# Designing a minibinder against a Croceibacter sorting-domain protein

How can a small helical protein grip an exposed β-sheet? This site, on a secretion system C-terminal sorting domain-containing protein from Croceibacter, mixes nonpolar side chains with charged ones and borders a loop with accessible backbone. A binder must cover the oily surface while making up for any hydrogen bonds to water that it displaces.

Target sequence: MKKYLLILLVFAAFQISAQTTYTIQWNTSVGDNASLTVELGDTVEWDWNGGFHDVVSDAGSQQSFQSQQTSDSDFVFSVLFDELGTNDYRCTIHPSSMNGTITVVETLSTQDKFRLNLNSYPNPVQDELTITSLLKISKIEVFSMLGKKVLTTQAGSVNMTNIKMGGLQNGLYFVNVTSESGETSVLRVMKK

Starting binder, 63 residues: QEKLSEAEEKLLAAIFEQLLDYYKENPSKAVEKSLKERIKNAPSEALRKFMLKKYEEYIKENQ

Computed backbone of the complex, before any changes:
């Protein structure tokens, strides 16, 4: 019993990460949100929200996966990623607008989890920018190309929030996102 | 001149790197001017040196 307890403690020291489930809203506007960097043992779920789609791994992907084709808006396809490496994939019906890469790494720091899984869409944006984050968002600040802070929004412990950008001039903006635990990352967004 | 907090310096440095990355793919005189103005008007010497170093490294690598 004591020998097996010591073995368990040694395994615990080798960086066992918390399992995380990521959700991708799967539609023709998915853009960069179709690409994630996840830890070994994490799960990715594709959540249909309209349209006829599938999820199919490309040749050369580390893992092979293929969903059924369906237009059921309640359909969710899930893949557990248990092999290191890259997994390119697409919708075979909309391959040019619905494609991405799931990259599986052994471990990620909290800062890297925040940076690599922080996304915004649409880009370019006209009226409303959606920001999605693995970590709970605390604050969002928008800066012009010339360096002026043009918007500040406090977020209330959410993984998704919207920023109204319709009143801004067209051009390049930088969006600084702060997590509740203090991580920061800057996204680049074009306003049109 | 007010001292910049470490968080403010980190933010301005991150924005500069994003602007420089944009310039690499979308070179224009307007963006180049913005990069140079940010270096010239950097609110701390440490930030100015950082920005200048990054800009000069890009120029050497992408003649």
């Amino acid at each position: 019993m004591k020998k097996y307890l010591l073995i368990l403690l040694v395994f615990a020291a080798f960086q066992i990460s918390a399992q995380t489930t990521y959700t991708i809203q799967w539609n023709t506007s998915v853009g960069d949100n179709a690409s994630l960097t996840v830890e070994l043992g994490d799960t990715v779920e594709w959540d249909w929200n309209g349209g006829f789609h599938d999820v199919v791994s490309d040749a050369g992907s580390q893992q092979s996966f293929q969903s059924q084709q369906t237009s059921d808006s309640d359909f969710v396809f899930s893949v557990l990623f248990d092999e290191l490496g890259t997994n390119d994939y697409r919708c075979t019906i909309h391959p040019s607008s619905m494609n991405g890469t799931i990259t599986v790494v052994e471990t990620l720091s909290t800062q890297d989890k925040f940076r690599l899984n922080l996304n915004s869409y649409p880009n370019p944006v006209q009226d409303e920018l959606t920001i999605t984050s693995l970590l709970k968002i605390s604050k969002i600040e928008v800066f012009s190309m010339l360096g002026k802070k043009v918007l500040t929004t406090q977020a209330g412990s959410v993984n998704m929030t919207n920023i109204k950008m319709g009143g801004l001039q067209n051009g390049l903006y930088f969006v600084n996102v702060t997590s509740e635990s203090g991580e920061t990352s800057v996204l680049r967004v074009m306003k049109k | 001149q007010e001292k910049l907090s470490e968080a403010e310096e980190k933010l301005l440095a991150a924005i500069f790197e994003q602007l420089l990355d944009y310039y690499k793919e979308n070179p224009s005189k307007a963006v180049e001017k913005s990069l140079k103005e940010r270096i010239k008007n950097a609110p701390s010497e440490a930030l100015r040196k950082f920005m200048l170093k990054k800009y000069e490294e890009y120029i050497k690598e992408n003649q």

The target's strands present F143, L172, F174, N176, V186, R188 and M190, and its loop contributes M145, L146 and G147. Binder helix 1 lies across the strands, while helix 2 meets the loop. Each variant is made from, and compared with, the best design so far, called the parent sequence. All structures and binding outcomes here are computer predictions, not measurements.

## L11N, L19P, Y22F and R38L

In helix 1, L11 touches target F143 and N176, L19 touches M145 and F174, and Y22 lies against L172, R188 and M190. Binder R38 hydrogen-bonds to the M145 backbone. This variant ranks far worse, and no reliable binding arrangement emerges. Proline probably disrupts the helix, but the simultaneous edits prevent assigning blame.

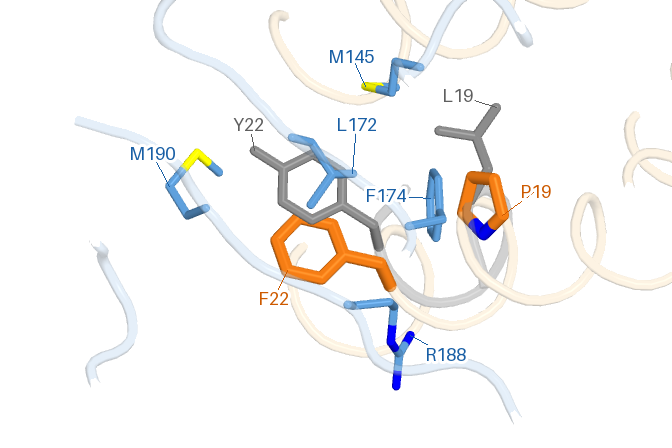
Y22F and L19P near target M145, F174 and R188, with old side chains gray, new ones orange and target residues blue. Throughout, dashed lines are the polar contacts of just the one model drawn; the text goes by what most predictions agree on, which may be fewer bonds.

## E2K and S34A

Binder E2 has no lasting contact, while S34 hydrogen-bonds to the backbone of target M145. Predicted affinity increases, and both edits enter the parent sequence.

K2 stays off the interface, and A34 rests against M145. Binder E37 now reaches L146, and R38 trades its hydrogen bond for contact with L146 and G147, although helix 1 loses some contact with V186 and R188. Small, helix-favoring alanine may seat helix 2 more snugly, but its effect is not separated from that of E2K.

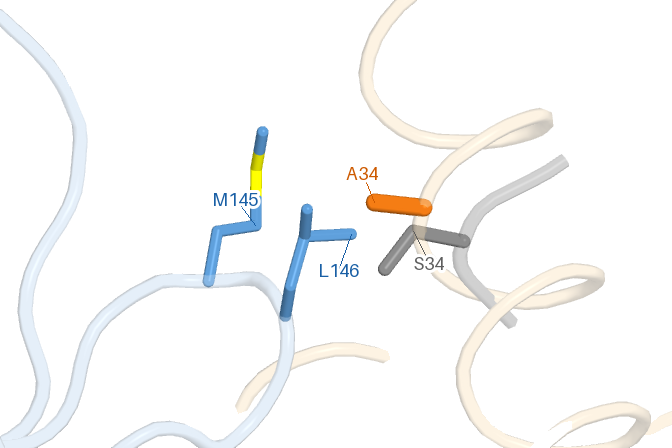
S34A beside target M145 and L146.

## L11T, Q18W, Y22V and E25Y

Binder L11 meets target F143 and N176, and Y22 covers L172, R188 and M190. Q18 touches F174 and V186 and hydrogen-bonds to the V186 backbone, while E25 forms a salt bridge with R188. The result is a much poorer predicted binder.

The pose shifts. T11 hydrogen-bonds to N176 and W18 spreads over M145, L172, F174 and R188, but V22 and Y25 make no stable contact. Binder L19 loses M145 and F174, and I15 loses F143, suggesting that the bulky tryptophan displaces its neighbors.

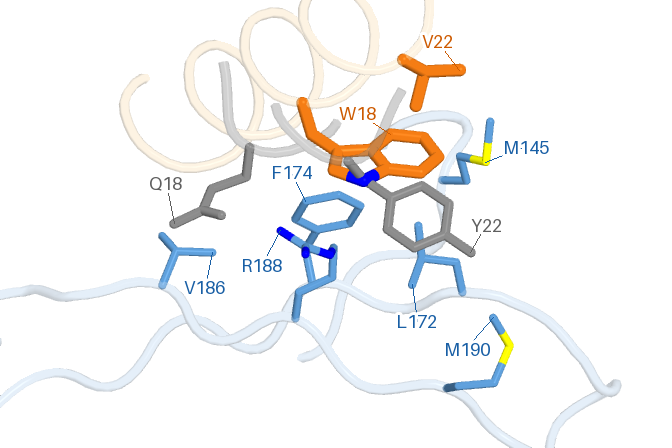
Q18W and Y22V among target L172, F174, R188 and M190.

## R38Q

Binder R38 lies against target L146 and G147. Glutamine here is predicted to improve binding and is carried forward. Q38 keeps that packing and adds a hydrogen bond to the M145 backbone. Its shorter, neutral side chain plausibly lets the loop accommodate both interactions at once.

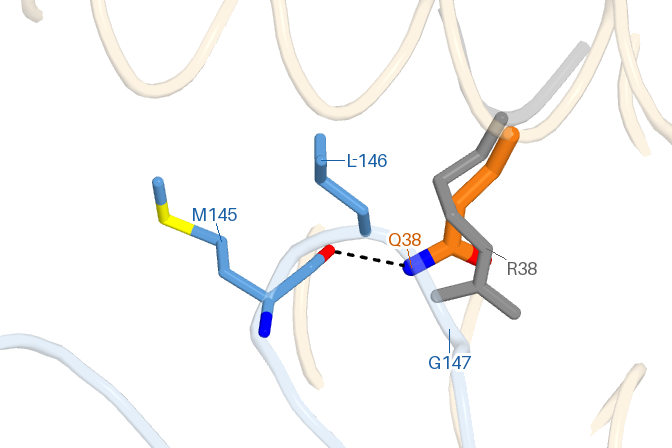
R38Q at the target loop of M145, L146 and G147.

## L19K

Binder L19 sits against target M145 and F174. With lysine in its place, predicted affinity decreases sharply.

K19 still touches both and even hydrogen-bonds to the M145 backbone. However, binder Q38 loses its own bond there, and both E37 and Q38 lose L146. Burying a charge in this oily patch probably costs more than the new bond repays.

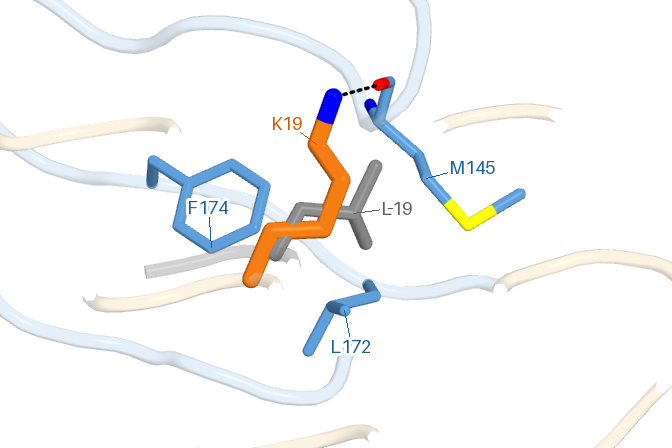
L19K near target M145, L172 and F174.

## I15L

Binder I15 contacts target F143, F174 and V186. Its isomer leucine ranks worse. L15 touches the same residues, while binder Q18 loses its hydrogen bond to the V186 backbone. Isoleucine's branching may fit the sheet more closely, though the contacts alone do not settle this.

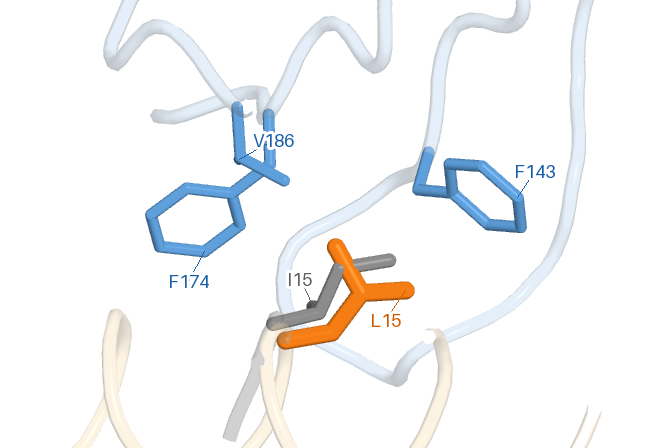
I15L against target F143, F174 and V186.

## L19H and A34V

Binder L19 and A34 both touch target M145, and L19 also reaches F174. Together, these edits are predicted to impair binding severely.

H19 keeps leucine's partners and V34 adds L146, but binder E37 and Q38 lose L146, and Q38's backbone hydrogen bond disappears. The pattern resembles L19K and may again reflect polarity at position 19, although the larger valine could also push the loop away.

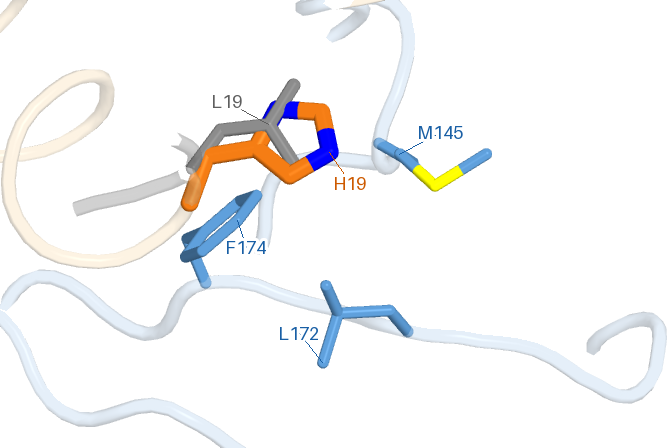
L19H near target M145, L172 and F174.

## I15E

This edit puts an acid where binder I15 meets target F143, F174 and V186. The variant ranks far below the parent sequence. The binder adopts a different pose, with E15 hydrogen-bonding to target T28 and contacting H94. A carboxylate is costly to strip of water, which likely makes the original nonpolar seat unfavorable.

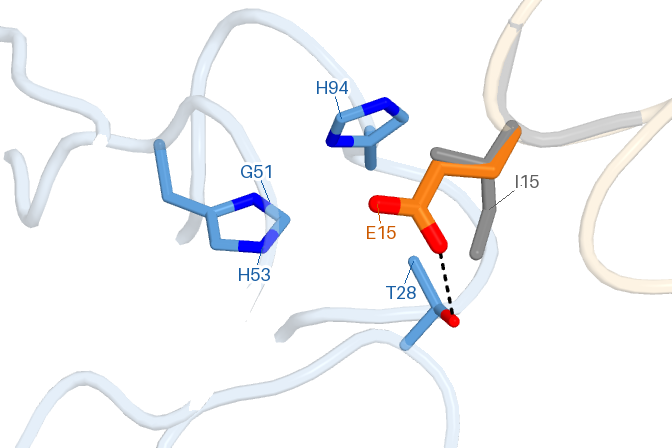
I15E near target T28 and H94, with the old binder laid onto the new pose.

## A14E, I15Y, Q18H and L19M

Binder A14 only grazes target V186, whereas I15, Q18 and L19 surround F174 and extend to F143, V186 and M145. Predicted affinity decreases greatly, and the model cannot place the binder with confidence. Reshaping so much of the central face probably spoils its fit, but no single cause can be identified.

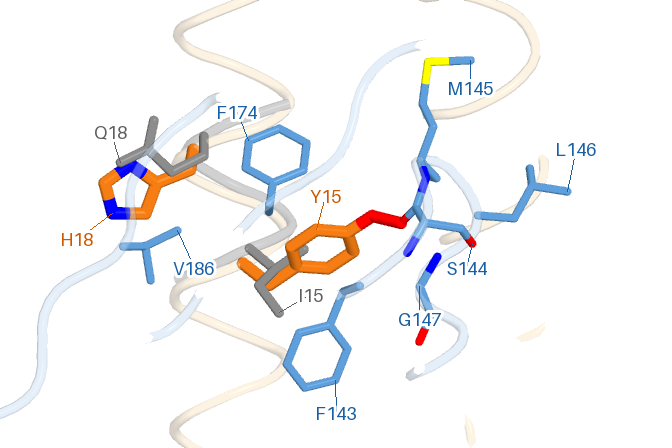
I15Y and Q18H near target F143, F174 and V186.

## Y22W and A34W

Binder Y22 rests on target L172, R188 and M190, and A34 on M145. The double tryptophan variant is a far poorer predicted binder, with no dependable pose. Crowding is a reasonable guess, especially where tryptophan replaces little alanine, but either edit could be responsible.

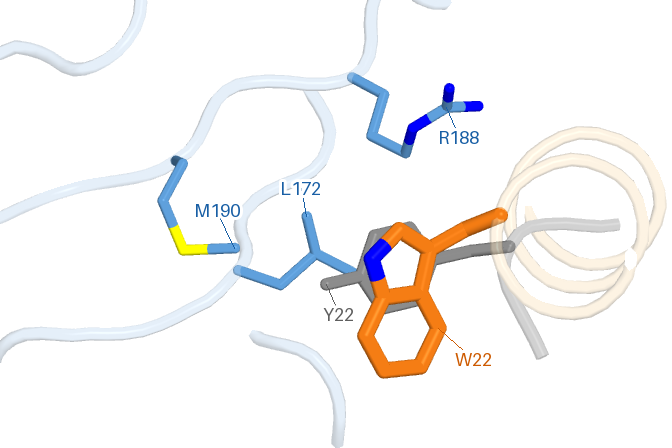
Y22W beside target L172, R188 and M190.

## L11F, Q18N, L19V and E25D

Binder L11 contacts target F143 and N176, Q18 engages F174 and V186, L19 meets M145 and F174, and E25 pairs with R188. This combination ranks much worse.

F11 contacts T184 instead of leucine's partners, N18 lacks the V186 backbone bond, and V19 no longer reaches M145. Binder D21 takes over the salt bridge that D25 fails to make, and I15 loses F174. Poorer coverage of the nonpolar patch is the likely cost.

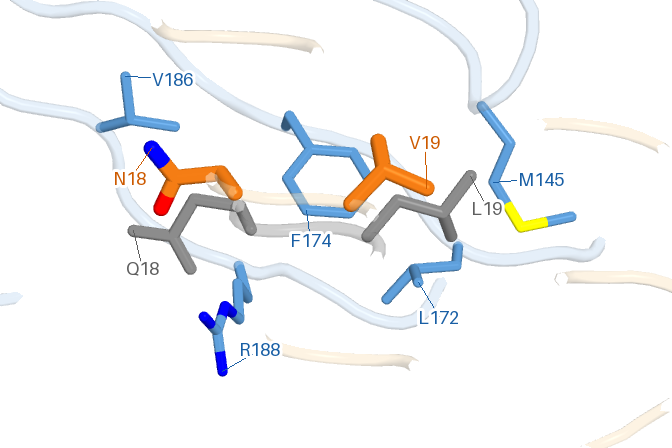
Q18N and L19V near target M145, F174, V186 and R188.

## Q38L

Binder Q38 hydrogen-bonds to the target M145 backbone and touches L146 and G147. Leucine is predicted to impair binding. L38 retains only L146, and binder E25 loses its salt bridge, although Q18 gains hydrogen bonding to R188. Leucine's side chain cannot satisfy a backbone polar group, which supports a real role for glutamine's amide.

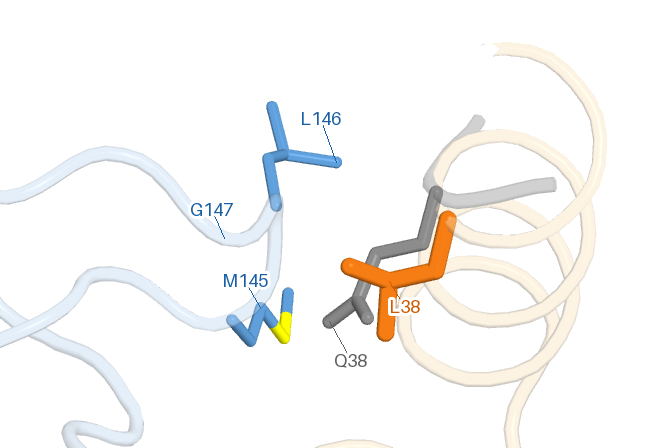
Q38L beside target M145, L146 and G147.

## L11A and A34T

Binder L11 leans on target F143 and N176, and A34 on M145. Predicted affinity decreases with this pair.

A11 hardly reaches either partner. T34 adds contact with L146, but binder L19 loses M145 and Q38 loses G147. Both the trimmed contact at 11 and the extra bulk at 34 may contribute.

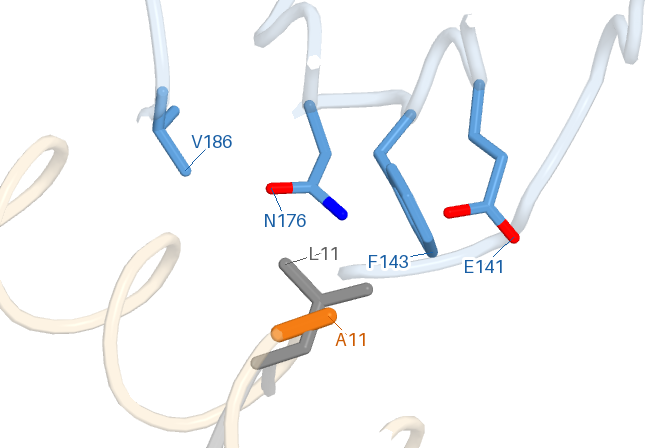
L11A near target F143 and N176.

## E6P, A14T, Q18M and Y58V

Binder E6 and Y58 make no persistent target contact, and A14 just brushes V186. Q18 touches target F174 and V186 and hydrogen-bonds to the V186 backbone. The variant is a better predicted binder, so all four edits join the parent sequence.

M18 keeps the packing without the hydrogen bond, and binder E25's salt bridge to R188 also disappears. T14 remains marginal, and P6 and V58 stay off the interface. Flexible, nonpolar methionine may suit this surface, but the gain belongs to the edits as a group.

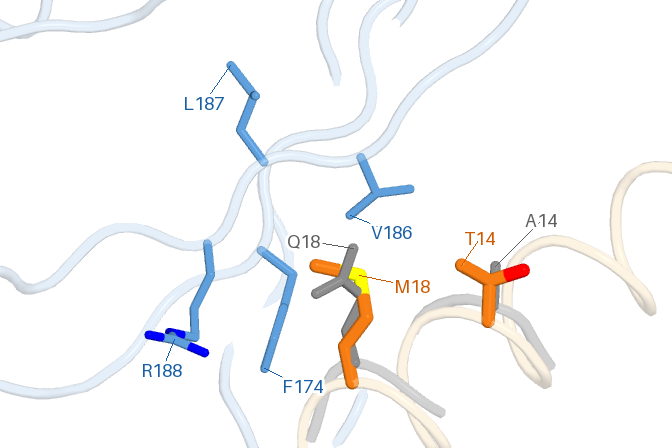
Q18M and A14T near target F174, V186 and R188.

## L19V, A30E, A34G and Q38T

Binder L19 contacts target M145 and F174, A30 skims M145, A34 rests against it, and Q38 holds the loop through packing and a backbone hydrogen bond. These edits rank worse.

V19 keeps leucine's partners, but E30, G34 and T38 touch the loop only lightly, and the hydrogen bond is gone. New contacts from binder L12 to G147 and V31 to M145 apparently do not make up for the looser grip.

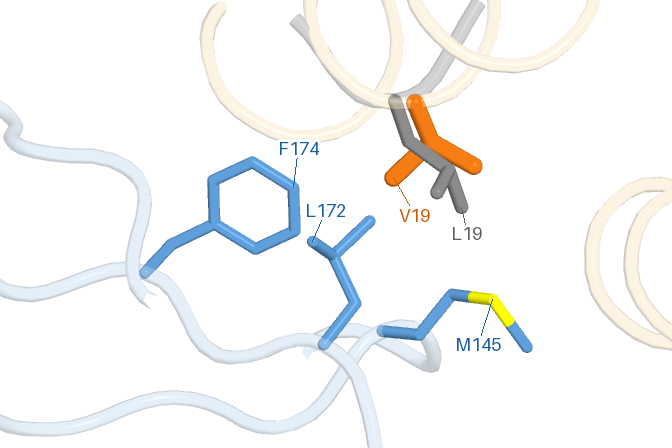
L19V near target M145, L172 and F174.

## The resulting design

The best design carries E2K, E6P, A14T, Q18M, S34A, R38Q and Y58V. It ranks far better than the starting binder, and its interface is modelled with confidence.

Final sequence: QKKLSPAEEKLLATIFEMLLDYYKENPSKAVEKALKEQIKNAPSEALRKFMLKKYEEVIKENQ

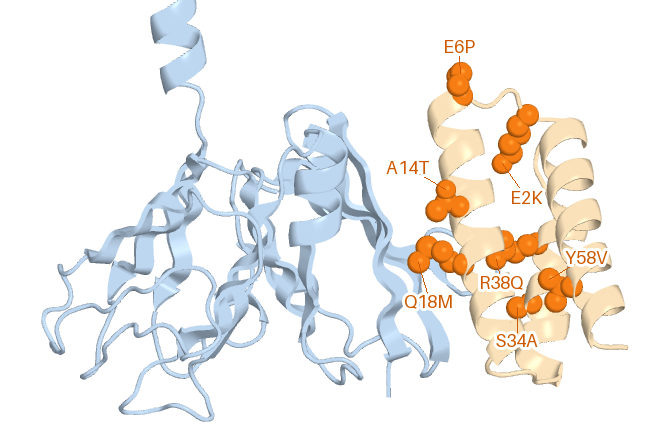
The final complex, with the target pale blue, the binder pale orange and side chains that differ from the start as orange spheres.

## What this target wants from a binder

On helix 1, the predictions favor a continuous nonpolar face: binder L11 against target F143 and N176, I15 against F143 and F174, M18 against F174 and V186, and L19 against M145 and F174. Position 15 prefers isoleucine even to leucine. Y22 extends this face over L172 and R188, although neither it nor L11 is ever varied alone. The salt bridge to R188 and the side-chain bond to the V186 backbone both appear dispensable.

On helix 2, the predictions favor a small alanine at 34 against target M145, with E37 touching L146. Glutamine at 38, which both hugs the loop and hydrogen-bonds to its backbone, outranks arginine and leucine.

The clearest things to avoid are charge at binder positions 15 and 19 and a purely nonpolar side chain at 38. Proline within the contacting stretch of helix 1, and large aromatics added at 15, 18 or 34, are also suspect, though that evidence comes only from combined edits.